# Mutating a minibinder against an Lrp/AsnC family regulator

Our target is an Lrp/AsnC family transcriptional regulator from Euryarchaeota.

Target sequence: MADELDLKILRELQKNSRIPFRDLAKMFNVSAQTISDRVNKMVKNGIIRKFTIDCDLTKLGYSLTFFVQVDTEISRLKKVANEMEKYSELYSIHIATGEHDIIGIGVAKDTDHLYEIIENKISQIEGAEKTITFVSLKKIKDVEKISVVTK

Starting binder: SSEEEKQRILDKGADVMAEEYRKGGGLEYPGKNKKLYRDTLKLIEFFLRVQRGEEVRKTLSEEDKEIIKERMKEVFKNYPDVFDVLEEALN

Folding the sequences together gives this model.
Amino acid sequence: MADELDLKILRELQKNSRIPFRDLAKMFNVSAQTISDRVNKMVKNGIIRKFTIDCDLTKLGYSLTFFVQVDTEISRLKKVANEMEKYSELYSIHIATGEHDIIGIGVAKDTDHLYEIIENKISQIEGAEKTITFVSLKKIKDVEKISVVTK
Amino acid sequence: SSEEEKQRILDKGADVMAEEYRKGGGLEYPGKNKKLYRDTLKLIEFFLRVQRGEEVRKTLSEEDKEIIKERMKEVFKNYPDVFDVLEEALN
């Protein structure tokens, strides 16, 4: 379980994951070895899953963020979800509470690309019956999940 | 500044579109009207690109410009300030 020092380390890594361990050590008045041991422990126990980058997808040409709900036949729910998992444009897929519902979150380059994803990919899956598309009109908040804990 | 005012008007435009599409719960596909579905997405994409400051008119076909203008007339008929900002970006 993460203690108070671990949470302080996570807060600073969230701001800048390239911060030197010596700077964290100075900031929290501990040794650099203590910082290293705590970070390694959090990686080993899965609190820290990976170090990655945060990119602006609109600057990479993905103009639309969309949400899709897919209704399925009950016997095909898991099959449809597994087929949807294969599409790189969908970066989050959930089987949610309520029968027959899969919720996907994705990005598309433009309207034609979104139409292709819905019409030629998702709608073609055997067992996928009805889709409802929501398009993000205004992004109010889009932060890393760790913000629930660190702020 | 005129840019700050433009962004306020565009922010208002996003609220107008949110209200316009609220009752459908989302854009159904496949729905009864695939053309309206696709045309609505074209308006939304155009709006988002304009709000981000992208120069979009050079990348749009004349057909797409007409589609977008028709959807603008329906959605923003009571909001001439939003319509005018978007029409300038379209032309």
């Amino acid at each position: 379980m993460a203690d108070e020092l671990d949470l302080k380390i996570l807060r600073e890594l969230q701001k800048n994951s390239r911060i030197p361990f010596r700077d964290l050590a100075k900031m929290f008045n501990v040794s650099a070895q203590t910082i290293s041991d705590r970070v390694n422990k959090m990686v080993k126990n899965g609190i820290i899953r990976k170090f990655t980058i945060d990119c602006d997808l609109t600057k990479l040409g993905y103009s639309l963020t969309f949400f899709v709900q897919v209704d399925t036949e009950i016997s095909r729910l898991k099959k449809v979800a597994n087929e949807m998992e294969k599409y790189s444009e969908l970066y989050s897929i959930h089987i949610a509470t309520g029968e027959h519902d899969i919720i996907g979150i994705g990005v598309a380059k433009d309207t034609d690309h979104l139409y292709e994803i819905i019409e030629n990919k998702i709608s073609q899956i055997e067992g996928a019956e009805k889709t409802i598309t929501f398009v993000s009109l205004k992004k109010i908040k889009d932060v890393e999940k760790i913000s629930v804990v660190t702020k | 500044s005129s840019e700050e005012e433009k962004q306020r008007i565009l922010d208002k435009g996003a609220d107008v579109m949110a209200e316009e599409y609220r009752k459908g719960g989302g854009l159904e596909y496949p729905g009864k009207n695939k053309k309206l579905y696709r045309d609505t997405l074209k308006l939304i994409e155009f709006f988002l690109r304009v709000q981000r400051g992208e120069e979009v008119r050079k990348t749009l076909s004349e057909e797409d410009k007409e589609i977008i203008k028709e959807r603008m007339k329906e959605v923003f008929k009571n909001y001439p300030d939003v319509f005018d900002v978007l029409e300038e970006a379209l032309n």

None of these binders has been made or tested; every structure and outcome is computed.

## G26Y, L27T and R52D

We begin by mutating the binder: G to Y at position 26, L to T at 27 and R to D at 52. G26 grazes the target, L27 pairs backbones with target T133, and R52 rests on target T58 and S63.

For binding, this step is predicted to be very detrimental. No reliable complex emerges, so contacts cannot tell us why. The starting binder remains our working design.

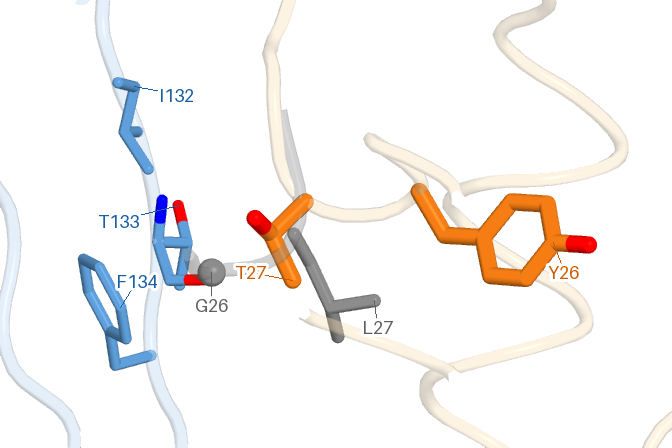
Mutations at binder positions 26 and 27 near target I132, T133 and F134, with old side chains gray, new ones orange and target residues blue. Each close-up shows one of several predicted models, with close polar atoms joined by dashes; the description keeps to bonds found in a majority of the models.

## R38I, R49L and R52H

Next come R to I at position 38, R to L at 49 and R to H at 52. R38 forms a salt bridge with target D112, and the other two hydrogen-bond to target S63.

The trio appears detrimental to predicted binding, so we drop it. H52 reaches target D56, but that probably cannot repay the lost arginine bonds.

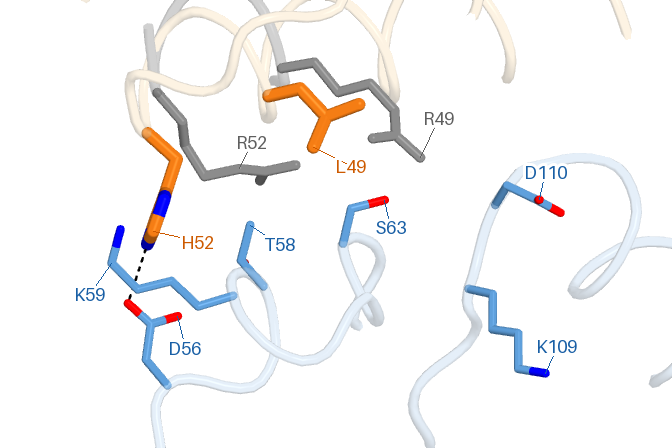
Mutations at binder positions 49 and 52 near target D56, T58, S63 and K109.

## Y37T and E45L

Now take Y to T at position 37 and E to L at 45. Y37 touches target Y115 and T133, while E45 lies against target L64 and D110 and hydrogen-bonds to T111.

Predicted affinity stays about level with the working design, which we keep. Both positions lose their hydrogen bonds, but L45 still packs and binder L27 gains target Y115, perhaps compensating.

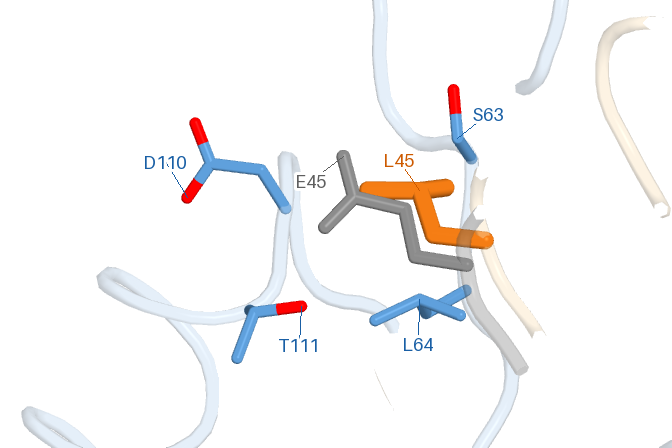
E to L at position 45, near target S63, L64, D110 and T111.

## D11Q, P30H and K42H

We try D to Q at position 11, P to H at 30 and K to H at 42. D11 pairs with target K138, P30 brushes target T131, and K42 leans on target T111.

The predicted effect is weaker binding, so we move on. H42 retains the packing, H30 finds no steady partner, and Q11 hydrogen-bonds to K138. That lysine loses its salt bridges to binder positions 11 and 15, a plausible cause.

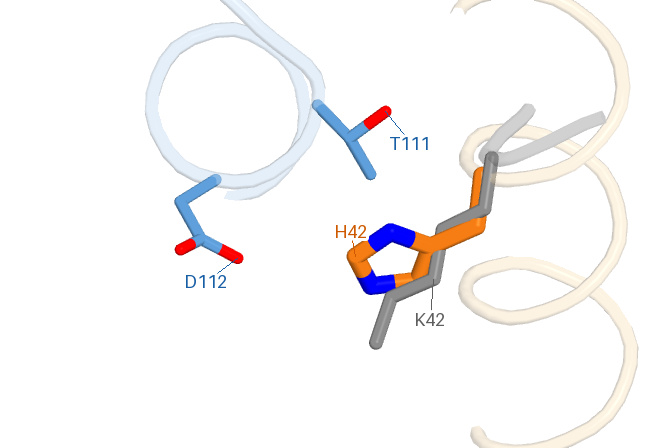
K to H at position 42, near target T111 and D112.

## K34R, L41N and E45R

This step makes K to R at position 34, L to N at 41 and E to R at 45. K34 skims target Y115 and E119, L41 covers target T111 and L114, and E45 bonds to T111.

The computed verdict is greatly reduced binding, with no trustworthy placement of the binder. Polar asparagine may suit the greasy L114 patch poorly, though we cannot separate the three mutations.

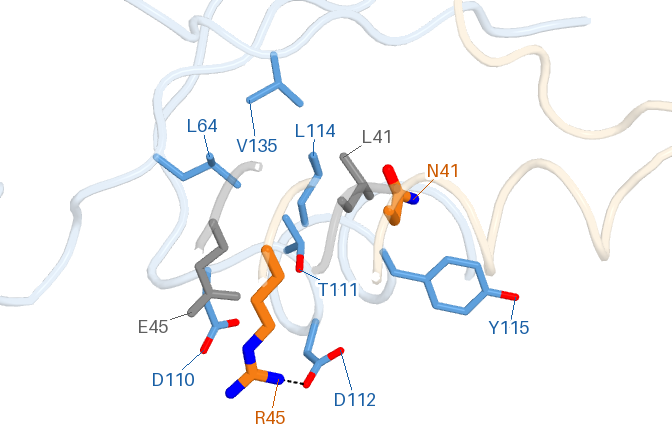
Mutations at binder positions 41 and 45 near target D110, T111 and L114.

## D11Q and G26F

Still on the starting binder, we pair D to Q at position 11 with G to F at 26. D11 bridges to target K138, and G26 lies loosely beside target F134.

In the prediction, this variant underperforms the working design. F26 makes no lasting contact, and although Q11 bonds to K138, both salt bridges vanish again. The repetition suggests that negative charge matters here.

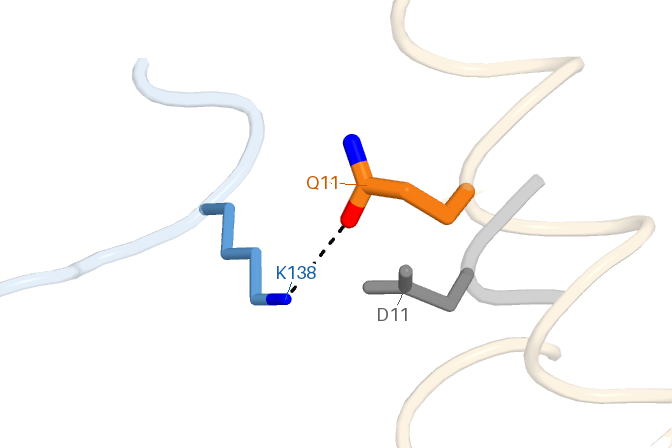
D to Q at position 11, near target K138.

## G25A, R38I and E45N

Consider G to A at position 25, R to I at 38 and E to N at 45. G25, in a loop, has no steady partner. R38 meets target D112 and Y115, and E45 bonds to target T111.

As far as binding goes, the set is expected to be highly detrimental, and we discard it. Without a dependable complex, the cause stays open.

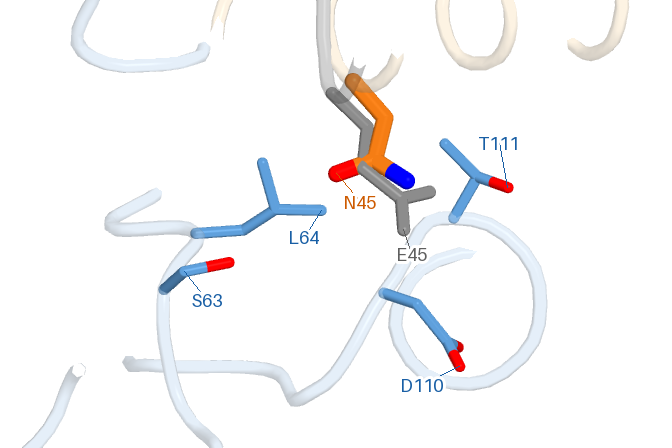
E to N at position 45, near target S63, L64, D110 and T111.

## E28D, K42R and R52M

Here we make E to D at position 28, K to R at 42 and R to M at 52. On the target, E28 pairs with K130, K42 touches T111, and R52 bonds to the S63 backbone.

These mutations appear detrimental in the model. R42 gains a salt bridge to target D112, but the K130 and S63 links disappear and the binder's strand loses backbone bonds, which probably outweighs it.

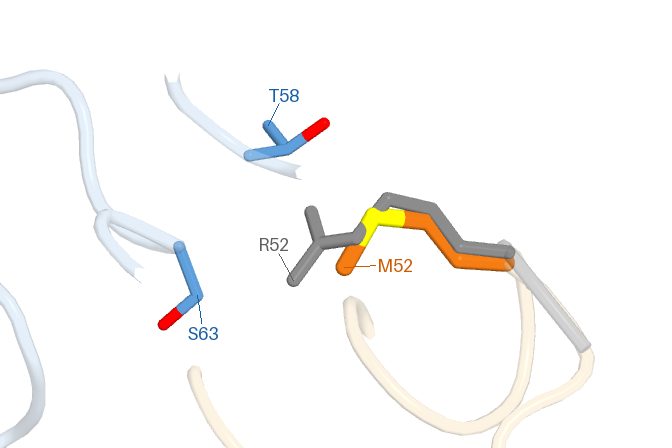
R to M at position 52, near target T58 and S63.

## Y29W and R38Y

Again from the starting binder, we make Y to W at position 29 and R to Y at 38. Y29, on the strand, touches target Y115, I118 and E119. R38, on the second helix, bridges to target D112.

Predicted affinity rises far above the working design, so this variant takes its place. W29 lies against target E119 and S123 and keeps the backbone pairing with T131. Y38 spreads over target T111, D112 and Y115, hydrogen-bonding to the last two. Broad rings may cover this target helix better, though neither mutation can claim the credit alone.

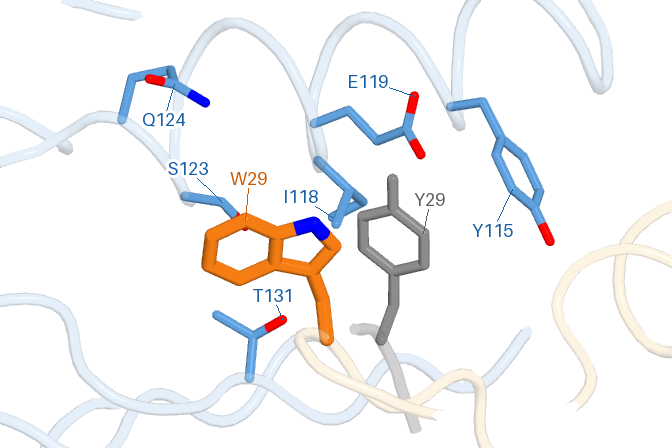
Y to W at position 29, near target Y115, E119, S123 and T131.

## K32E, L41I and R71Q

To that we add K to E at position 32, L to I at 41 and R to Q at 71. Only L41 has steady target contacts, with T111, Y115 and V135.

The predicted effect is that binding gets stronger, and all three join the working design. I41 packs against target T111, L114 and V135, so its branching may fit this hydrophobic patch better. E32 and Q71 have no steady partners but could contribute indirectly.

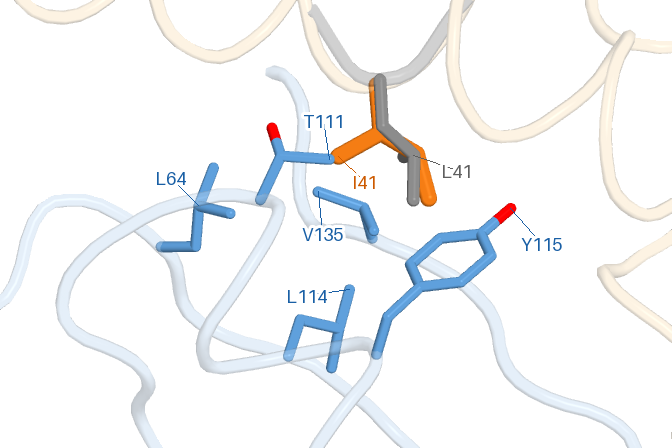
L to I at position 41, near target T111, L114, Y115 and V135.

## E28Q and L48F

We turn to E to Q at position 28 and L to F at 48. Both old residues now touch only lightly, E28 around target K130 and L48 around target L137.

The predicted verdict is reduced binding, so neither stays. F48 presses on target S136 and L137, but binder R52 lets go of target S63. Perhaps the bulky ring disturbs its neighbor.

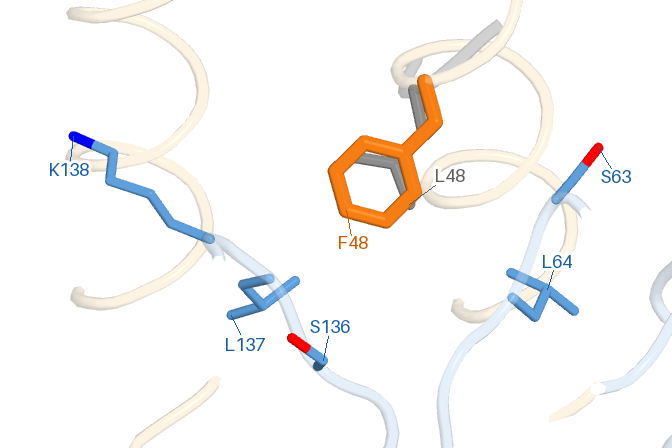
L to F at position 48, near target S63, S136 and L137.

## L27N and Y38L

What about L to N at position 27 with Y to L at 38? Both old residues touch target Y115. L27 also pairs with target T133, and Y38 bonds to target D112.

Modelled binding falls far short of the working design. N27 loses the backbone pairing, and L38 keeps only its packing with Y115. The grip on the target's strand and helix probably loosens together, and we keep neither mutation.

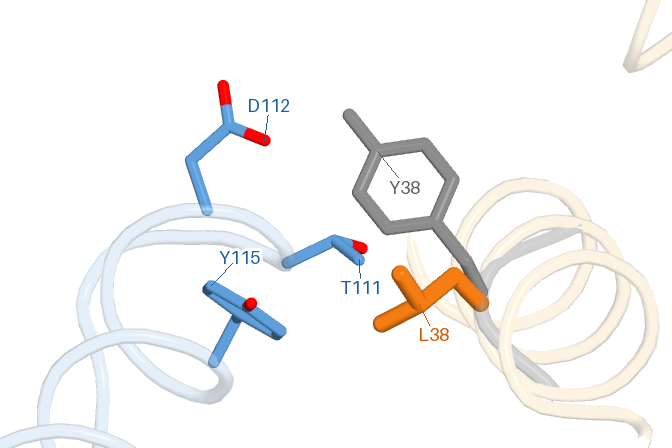
Y to L at position 38, near target T111, D112 and Y115.

## D15M and E54K

Next are D to M at position 15 and E to K at 54. D15 forms a salt bridge with target K138, while the loop residue E54 has no steady contact.

For binding, the pair is predicted to be severely detrimental, and we leave it behind. M15 loses K138, and K54 merely brushes target T58. The missing bridge is a likely factor, but the charge reversal may matter too.

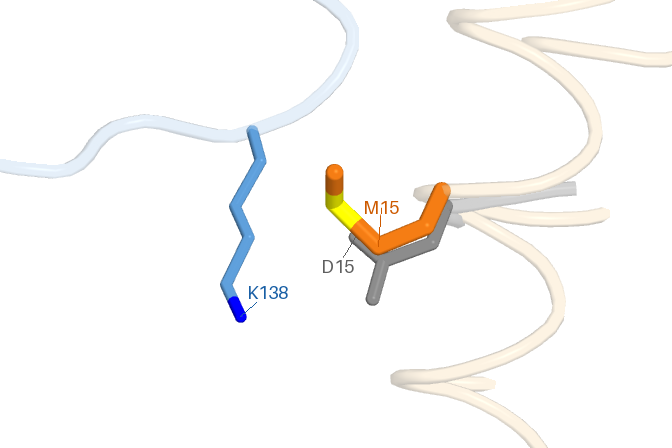
D to M at position 15, near target K138.

## L27V and I41T

Now we make L to V at position 27 and I to T at 41. L27 rests on target Y115, and I41 on target T111, L114 and V135.

This appears detrimental to computed binding, so the working design stands. V27 keeps its contacts and adds target I118, whereas T41 holds only T111. As with asparagine earlier, a polar residue probably serves this patch poorly.

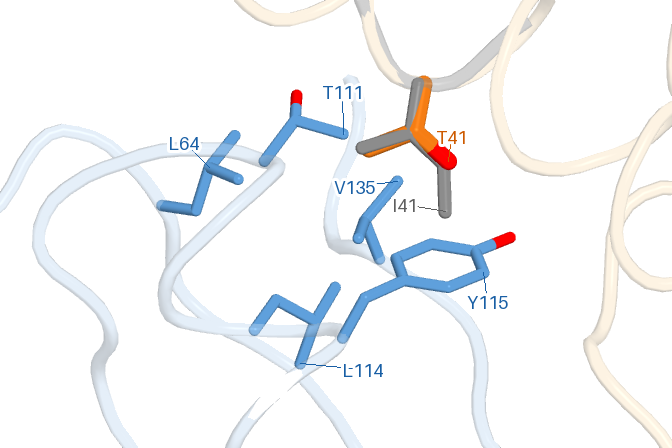
I to T at position 41, near target T111, L114 and V135.

## R52H and E54S

Take R to H at position 52 and E to S at 54. R52 holds target T58 and S63, and E54 has no regular partner.

Predicted affinity sinks below the working design, which we retain. H52 shifts to target D56, T58 and K59, and S54 hardly reaches T58. Histidine may be too short to bond to the S63 backbone.

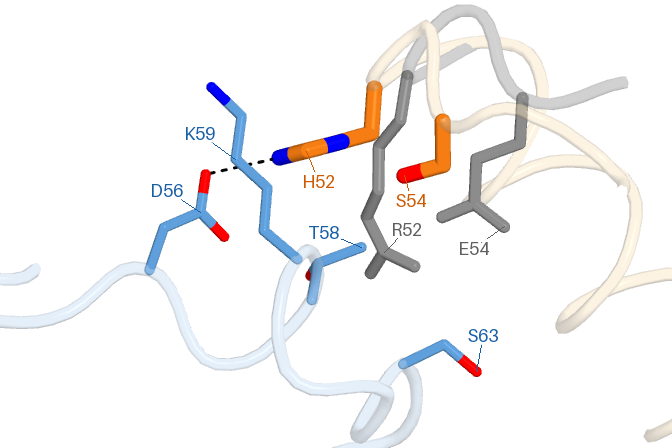
Mutations at binder positions 52 and 54 near target D56, T58, K59 and S63.

## M17L, A18Q and E54A

This step brings M to L at position 17, A to Q at 18 and E to A at 54. M17 sits against target L137, A18 grazes it, and E54 makes no lasting contact.

The expected effect is much weaker binding, so we reject the set. L17 and Q18 both pack against L137 and A54 stays unengaged, so the contacts do not explain the loss.

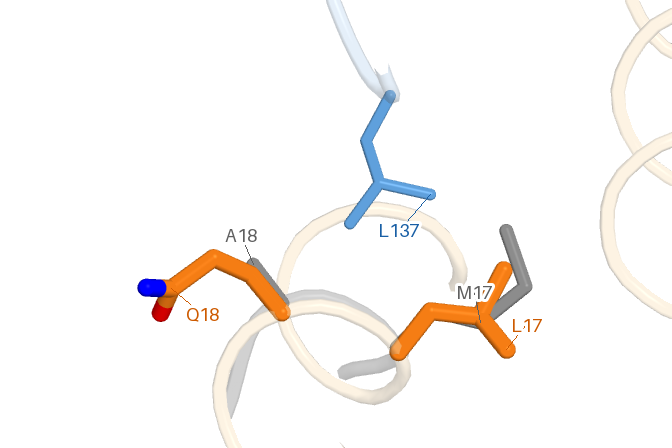
Mutations at binder positions 17 and 18 near target L137.

## W29Y and I41L

We try two reversions, W to Y at position 29 and I to L at 41. W29 touches target E119 and S123, and I41 touches target T111, L114 and V135.

The modelled verdict is reduced binding. Y29 keeps the same partners, but L41 misses L114, and binder Y38 stops packing against target D112. This suggests that W29, I41 or both give a closer fit.

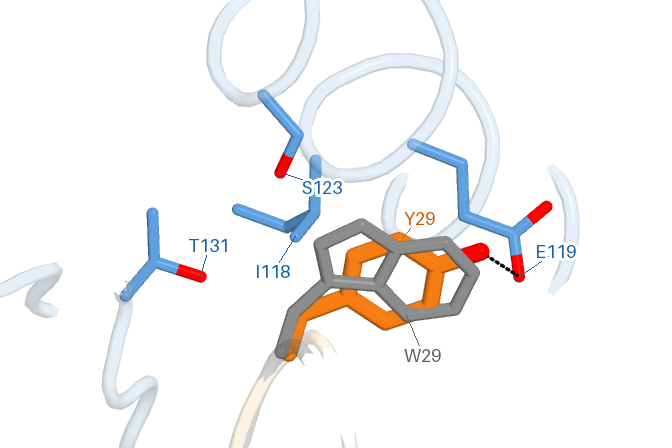
W to Y at position 29, near target I118, E119, S123 and T131.

## What this target wants

The best design carries Y to W at position 29, K to E at 32, R to Y at 38, L to I at 41 and R to Q at 71. It is predicted to bind far better than the start, through a confidently modelled interface.

Final binder: SSEEEKQRILDKGADVMAEEYRKGGGLEWPGENKKLYYDTIKLIEFFLRVQRGEEVRKTLSEEDKEIIKEQMKEVFKNYPDVFDVLEEALN

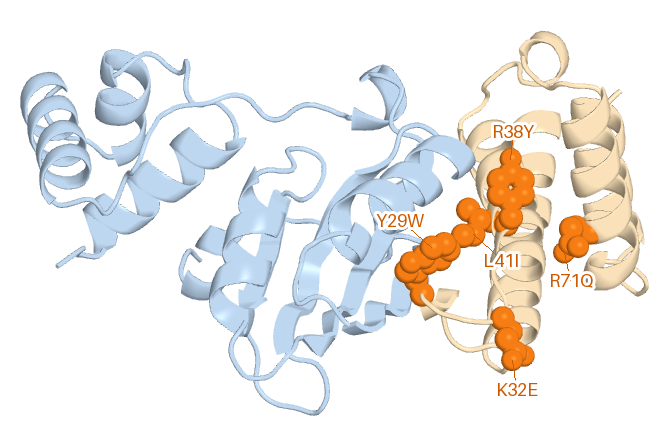
The final complex, with the target pale blue, the binder pale orange and mutated side chains as orange spheres.

The predictions favor a binder strand paired with target T131 and T133, carrying a hydrophobic residue at 27 and tryptophan at 29. On the second helix, they favor tyrosine at 38 against target D112 and Y115, and isoleucine at 41 against target L114 and V135. Around that core, they prefer aspartates at 11 and 15 for target K138, and arginine at 52 for target S63. Binder M17 and I44 cover target L137, while position 45 seems to accept glutamate or leucine.

They argue against polar residues at 27 or 41, losing the K138 salt bridges, and replacing R52. Every variant that replaces binder E54 also fares worse, though it has no steady contact. Because mutations always come in groups here, each single-position preference remains an inference.